# Substitutions in a nanobody against a Paenibacillus DNA-binding protein

The target is a DNA-binding protein from Paenibacillus, possibly a single domain of it. The site combines mixed hydrophobic and polar helical surfaces with loops rich in charged residues. All complexes here are models, and the binding outcomes are predicted from them, not measured.

Target sequence: MLSRNELPNNLTAKNIHDFTNIKLRTVYDLMNKSPERGGIPDVFKIGKPLYAPRESFLRWWDEQQEVGRLHKTS

Starting nanobody: QVQLVESGGGLVQAGASLRLSCAASGSGADDLVGVIGWYRQAPGKQRELVAAIFTIADETNYADSVKGRFTISRDRAKNMVYLQMNSLKPEDTAVYYCNFVSRRRGVLYESWGQGTQVTVSS

The predicted pose of the binder on its target:
């Protein structure tokens, strides 16, 4: 997993894919999904690409990792 | 709010196969973001995790006792989650529960099905 300090202030889908290893199509789906349905919060658009603010993404990612730990056995 | 209903349990002989189904419905059921799991509870024992999938990573995890015999899978078009159970043993006898866990905006959401009985006779 890439370091948090290597992330730009606003992340593209490719940035998120590279950091998380989540498939790019899934990242696009998560960026277009409302936070109420589990999507990445505060996504905004400048021109064509979507961006997620770094802090919004990191909060969301920490939540996913916490949930992901729930399925692991010792 | 996601609702879960299990089916497919029954009485089978040792060595048989059985497929459990979990139907998801309600808001968000068509694209579950989180962890979907199968748990089981035998009489006199604590509920234990059997198999899980972390949906955004497509990462699966299995209890050691079922590795190589059980497979968790999804059919997203049908909002179904499956547990394929092969080479069943009497020790697999339990009530099997489907579970979904999601964390959104700091709040943990957890849904359980009502359970389906699996009984494996020798």
């Amino acid at each position: 997993m890439l370091s948090r300090n290597e992330l730009p202030n606003n992340l593209t889908a490719k940035n998120i894919h590279d950091f998380t290893n989540i498939k790019l199509r899934t990242v696009y789906d998560l960026m277009n999904k409302s936070p109420e349905r589990g999507g990445i919060p505060d996504v905004f658009k400048i021109g064509k690409p979507l961006y997620a603010p770094r802090e919004s993404f990191l909060r969301w990612w920490d939540e996913q990792q916490e949930v992901g730990r729930l399925h692991k056995t010792s | 709010q996601v609702q879960l209903v299990e089916s497919g349990g029954g009485l089978v002989q040792a060595g048989a196969s059985l497929r459990l189904s979990c139907a998801a419905s309600g808001s968000g059921a068509d694209d579950l973001v989180g962890v979907i799991g199968w748990y089981r509870q035998a009489p006199g024992k604590q509920r234990e995790l059997v198999a899980a999938i972390f949906t955004i990573a497509d990462e699966t995890n299995y209890a050691d006792s079922v590795k190589g015999r059980f497979t968790i899978s999804r059919d997203r078009a049908k909002n179904m989650v499956y547990l394929q159970m092969n080479s069943l043993k009497p020790e697999d006898t339990a009530v099997y529960y489907c579970n979904f866990v999601s964390r959104r905006r700091g709040v943990l959401y957890e849904s359980w099905g009502q359970g389906t009985q699996v009984t494996v006779s020798s």

Numbering is sequential along each chain, and residues are the nanobody's unless labelled as the target's. Each design modifies the reference, meaning the best design so far.

## F to A at position 54, D to S at position 58

Q: In CDR2, F54 packs against target Q64, G68 and H71, while D58 grazes target K23. Does this design gain or lose predicted affinity?

A: It loses heavily, and no reliable complex emerges. Removing the ring probably empties an important contact, though either substitution could contribute.

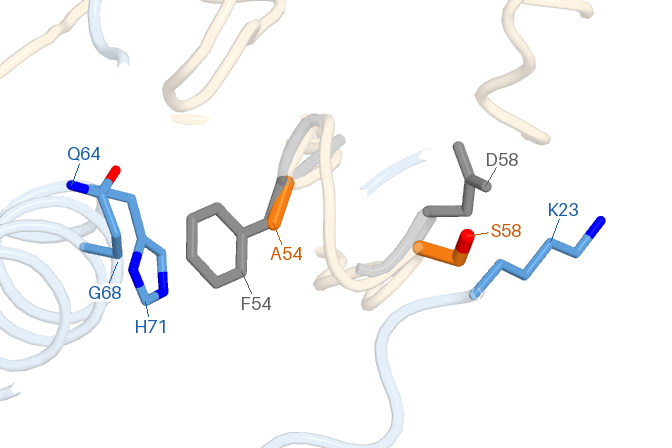
Substitutions F54A and D58S beside target K23, Q64, G68 and H71, with old side chains gray, new ones orange and target residues blue. The close-ups each come from a single predicted structure, whose polar contacts are dashed; some don't hold up in repeat predictions, and the text doesn't count them.

## N to Q at position 61, G to K at position 106

Q: N61 (CDR2) packs on target H71 and hydrogen-bonds to its backbone; the G106 backbone (CDR3) bonds to target E63. Do these substitutions help the nanobody stick?

A: No, predicted binding worsens. K106 keeps the backbone bond, but Q61 shifts both contacts to target K72. The longer amide may fit less well, although its effect is not isolated.

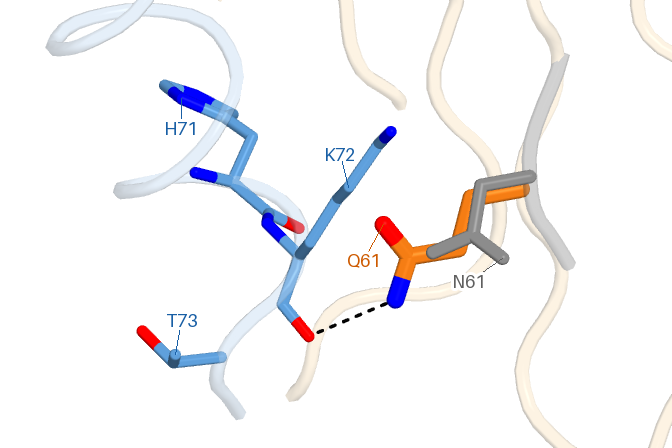
N61Q with target H71, K72 and T73.

## R to Y at position 105

Q: R105 (CDR3) rests on target P35 and forms a salt bridge with target E36. Is binding impaired?

A: Yes, it is predicted to be. Y105 packs on target P35 and P41, which apparently cannot compensate for the lost charge pair.

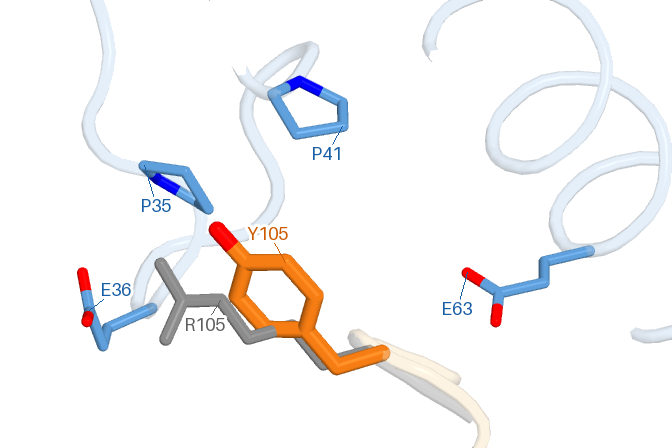
R105Y with target P35, E36, P41 and E63.

## I to W at position 56, E to S at position 59

Q: In CDR2, I56 nestles against target I22, L30, W60 and Q64, and E59 pairs with target K72. Is this design a downgrade?

A: Yes, a predicted downgrade. W56 loses target I22, S59 makes no lasting contact, and the bond from N61 to target H71 disappears. The bulky indole may displace the loop, but the missing salt bridge could also matter.

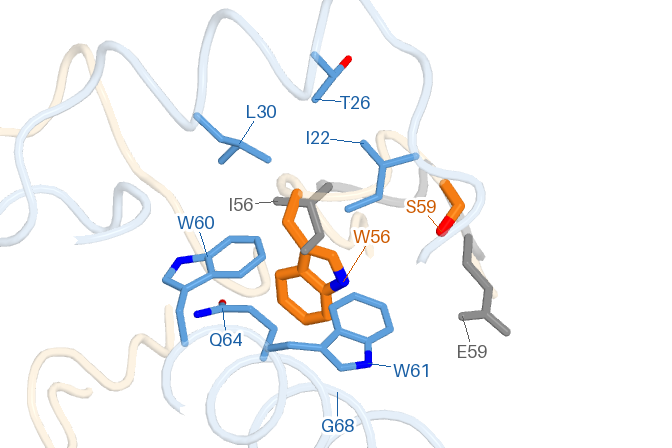
I56W and E59S with target I22, L30, W60 and Q64.

## D to W at position 31

Q: D31 (CDR1) lies against target K33 in a salt bridge. How does this design bind compared with the reference?

A: More tightly, the models predict. W31 spreads over target T26, D29, L30 and K33, probably burying enough surface to outweigh the salt bridge. This design becomes the reference.

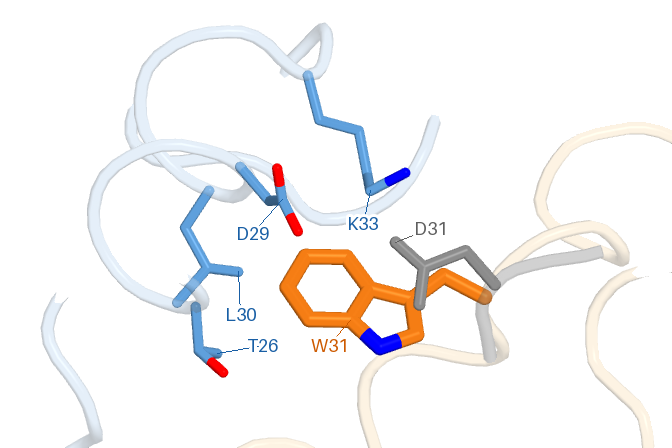
D31W with target T26, D29, L30 and K33.

## G to S at position 34, V to A at position 101

Q: G34 (CDR1) brushes target V67, and V101 (CDR3) packs against target L70. Is affinity gained or lost?

A: Predicted affinity drops steeply, with no dependable pose. Serine may crowd a tight spot, or alanine may give up useful hydrophobic contact.

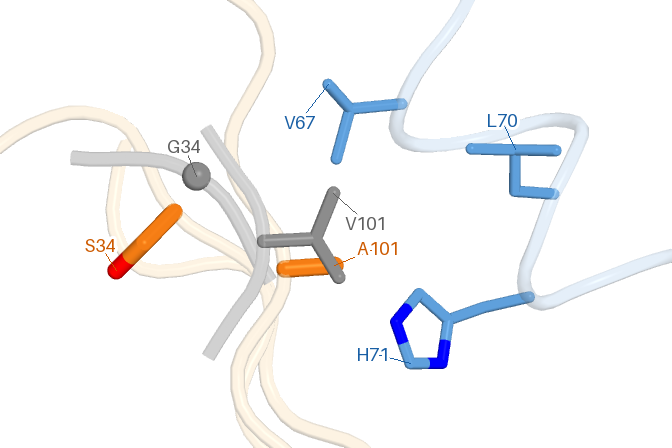
V101A and G34S with target V67, L70 and H71.

## W to D at position 31, F to S at position 54

Q: W31 covers target T26, D29, L30 and K33; F54 meets target Q64, G68 and H71. Does this design stick better?

A: No, predicted binding is far worse. D31 forms salt bridges with target K33 and R37, while S54 holds no steady contact. Undoing the earlier gain likely explains part of the drop, and losing the F54 ring the rest.

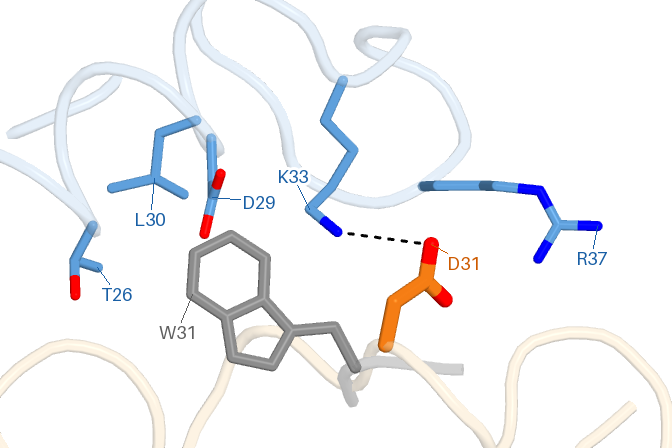
W31D with target T26, D29, L30, K33 and R37.

## V to I at position 33

Q: V33 (CDR1) sits against target L30, K33 and G38. Does one more carbon impair binding?

A: Yes, severely in the prediction. I33 touches the same residues, but R104 stops packing on target E36 and R105 loses its backbone bond to target E63. A snug fit may pass the extra bulk on to CDR3.

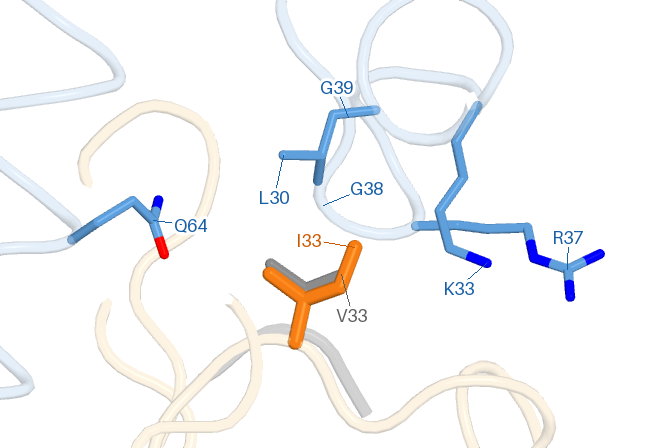
V33I with target L30, K33, R37 and G38.

## W to L at position 31, G to T at position 106

Q: W31 lies across the target from T26 to K33, and G106 bonds through its backbone to target E63. Should this design count as a downgrade?

A: Yes, a large predicted one. L31 finds no stable contact, and both R105 and T106 lack their backbone bonds to target E63. Leucine may be too small, and branched threonine may distort the turn.

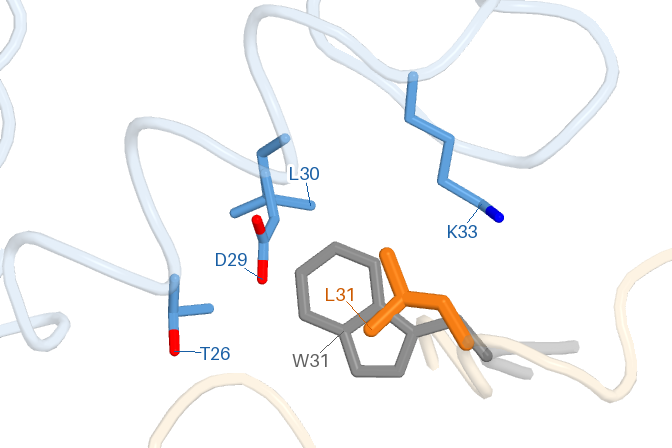
W31L with target T26, D29, L30 and K33.

## G to F at position 34, N to E at position 61

Q: G34 only skims target V67, while N61 bonds to the backbone of target H71. How does this design compare?

A: Its expected binding is much weaker, and no credible pose results. Phenylalanine may not fit, and glutamate cannot donate a hydrogen bond as asparagine does.

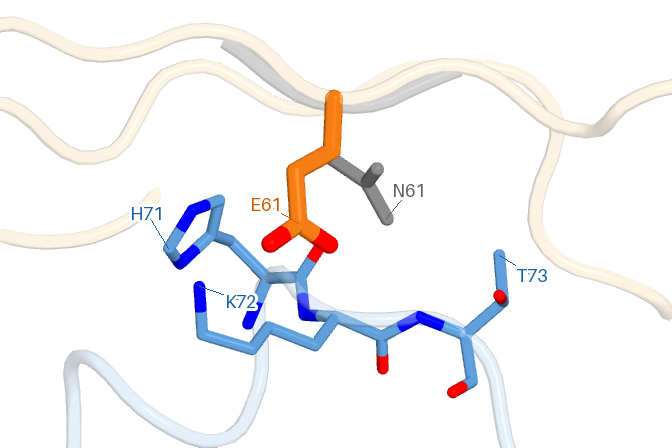
N61E laid onto the earlier design's pose, with target H71, K72 and T73.

## W to Q at position 31, V to I at position 35

Q: In CDR1, W31 covers the patch around target L30, and V35 contacts target V67, G68 and H71. Does affinity rise or fall?

A: Predicted affinity falls sharply, leaving no trustworthy complex. Glutamine lacks the broad aromatic face, and isoleucine may crowd the target helix; their effects cannot be separated.

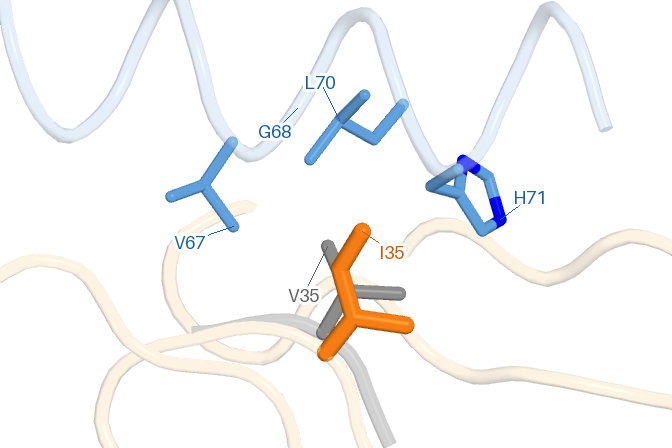
V35I with target V67, G68, L70 and H71.

## W to N at position 31, V to G at position 33

Q: W31 and V33 both press on target L30 and K33. Do these substitutions improve binding?

A: No, predicted binding is much worse, and the models settle on no convincing pose. Shrinking both side chains probably strips away CDR1's main hydrophobic surface.

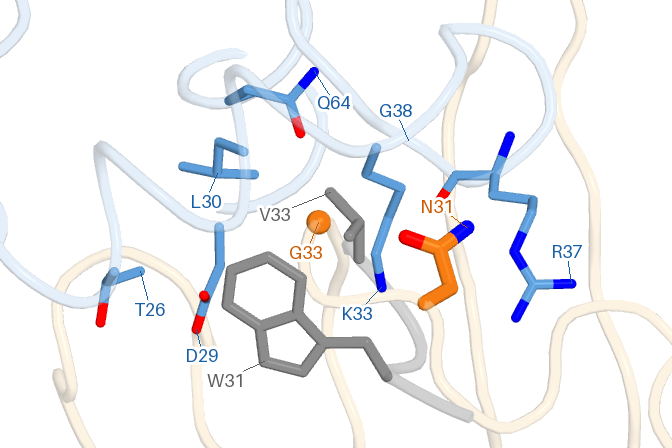
V33G and W31N with target T26, D29, L30, K33 and G38.

## G to L at position 34

Q: G34 makes only glancing contact with target V67. Does leucine impair binding?

A: Yes, greatly, according to the prediction, which yields no reliable complex. Serine, phenylalanine and now leucine all accompany this outcome, suggesting that the position needs glycine's small size or backbone freedom.

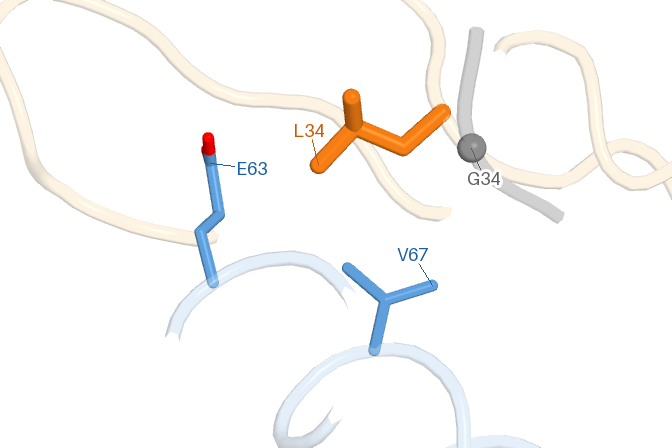
G34L with target E63 and V67.

## E to G at position 59, R to W at position 103

Q: E59 now just grazes target H71; R103 (CDR3) packs on target E63 and forms a salt bridge with target E66. Is this a downgrade?

A: Yes, a major predicted downgrade, without a dependable pose. Tryptophan may be too bulky against the helix, or glycine may loosen CDR2.

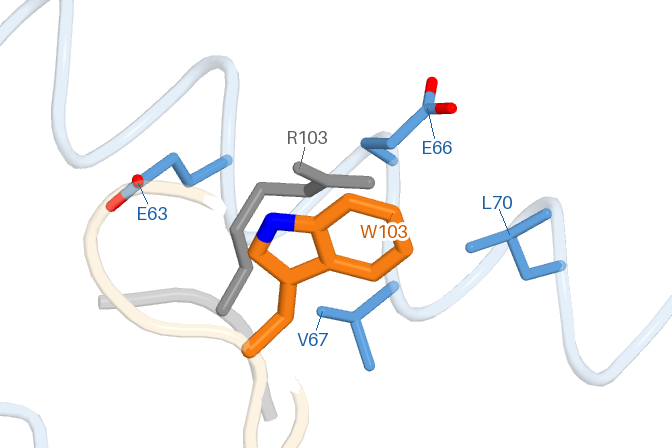
R103W with target E63, E66, V67 and L70.

## D to S at position 30, R to I at position 103

Q: D30 (CDR1) forms salt bridges with target K33 and R37; R103 leans on target E63 and pairs with target E66. How does this design bind?

A: It is predicted to bind more tightly. S30 hydrogen-bonds to target K33, and I103 packs on target E63, E66 and V67. Compact packing may be worth more than exposed charge pairs here, though neither substitution is tested alone. Both join W31 in the new reference.

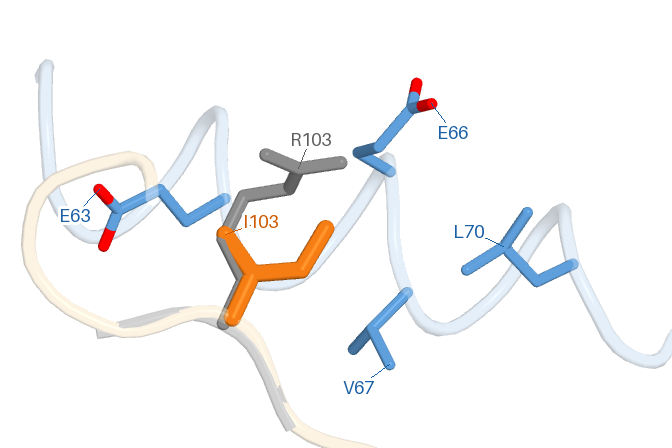
R103I with target E63, E66, V67 and L70.

## G to A at position 28, V to L at position 33

Q: G28 (CDR1) brushes target R37, and V33 fits against target L30, K33 and G38. Does this design gain affinity?

A: No, the predicted loss is large. A28 makes no lasting contact, L33 stops packing on target K33, and the S30 bond to that lysine shifts to the backbone. As with isoleucine, position 33 seems to resist enlargement, although alanine may contribute.

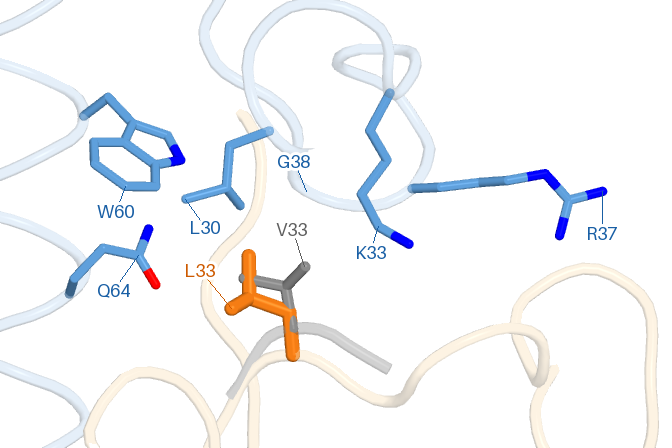
V33L with target L30, K33, R37 and G38.

## I to W at position 56, E to Q at position 59

Q: I56 contacts target I22, L30 and Q64, while E59 has no steady partner. Does this design stick better?

A: No, predicted binding is far worse. W56 packs on target I22, W61 and Q64 and hydrogen-bonds to Q64, but leaves L30; Q59 remains unengaged. F54 loses target Q64, as in the earlier W56 design, again suggesting crowding.

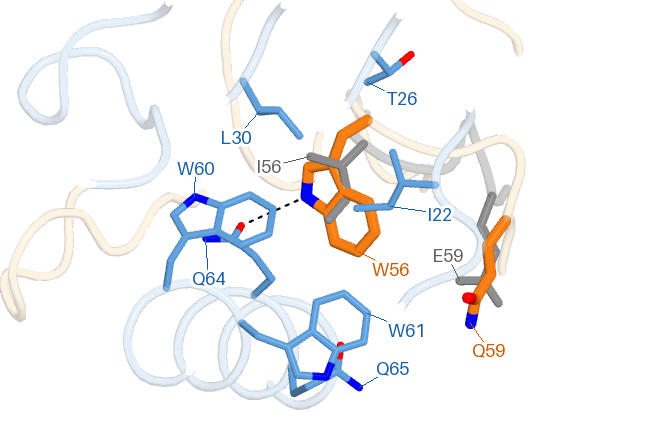
I56W and E59Q with target I22, L30, W61 and Q64.

## A to L at position 57, L to R at position 108

Q: A57 (CDR2) has no consistent target contact, and L108 (CDR3) skims target L70. Is binding impaired?

A: Not at all; predicted binding is enhanced. L57 reaches target I22, while R108 still only skims target L70. The added hydrophobic contact is a plausible cause, though not isolated. Both substitutions are kept.

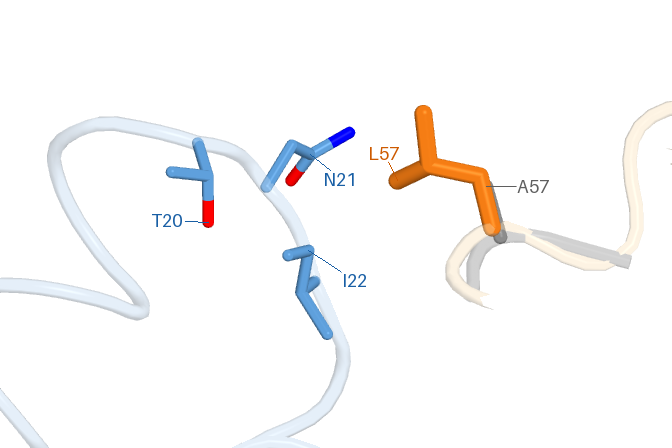
A57L with target T20, N21 and I22.

## The best design

That last design is the best overall, carrying S30, W31, L57, I103 and R108. Its modelled interface is confident, and its predicted binding far exceeds that of the start.

Final nanobody: QVQLVESGGGLVQAGASLRLSCAASGSGASWLVGVIGWYRQAPGKQRELVAAIFTILDETNYADSVKGRFTISRDRAKNMVYLQMNSLKPEDTAVYYCNFVSIRRGVRYESWGQGTQVTVSS

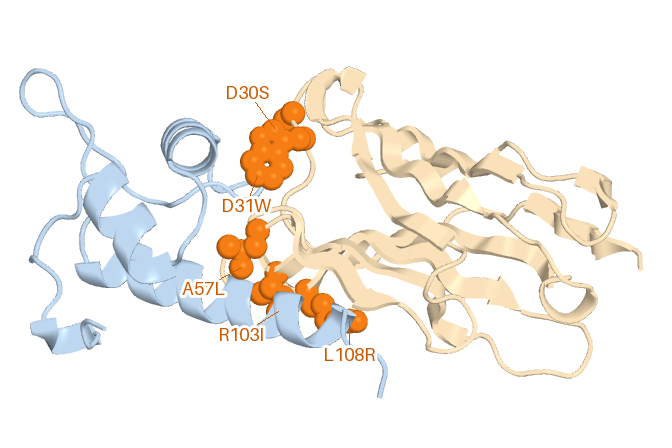
The final complex, with the target pale blue, the nanobody pale orange and side chains that differ from the start as orange spheres.

## What this target wants

The predictions favor fitted hydrophobic packing: a broad aromatic at position 31 over target T26, L30 and K33, valine at 33, and phenylalanine at 54 against target Q64 and G68. Aliphatic side chains at 56 and 57 appear to suit target I22, as do V35 and I103 at target V67.

Around this packing, they favor S30 and N61 bonding to target K33 and H71, arginines at 104 and 105 along the target's P35 to G38 loop, and G106 bonding to target E63.

They argue against enlarging V33, replacing G34 or putting tyrosine at 105. On evidence from paired substitutions, they also disfavor shrinking W31 or F54 and placing tryptophan at 56 or 103.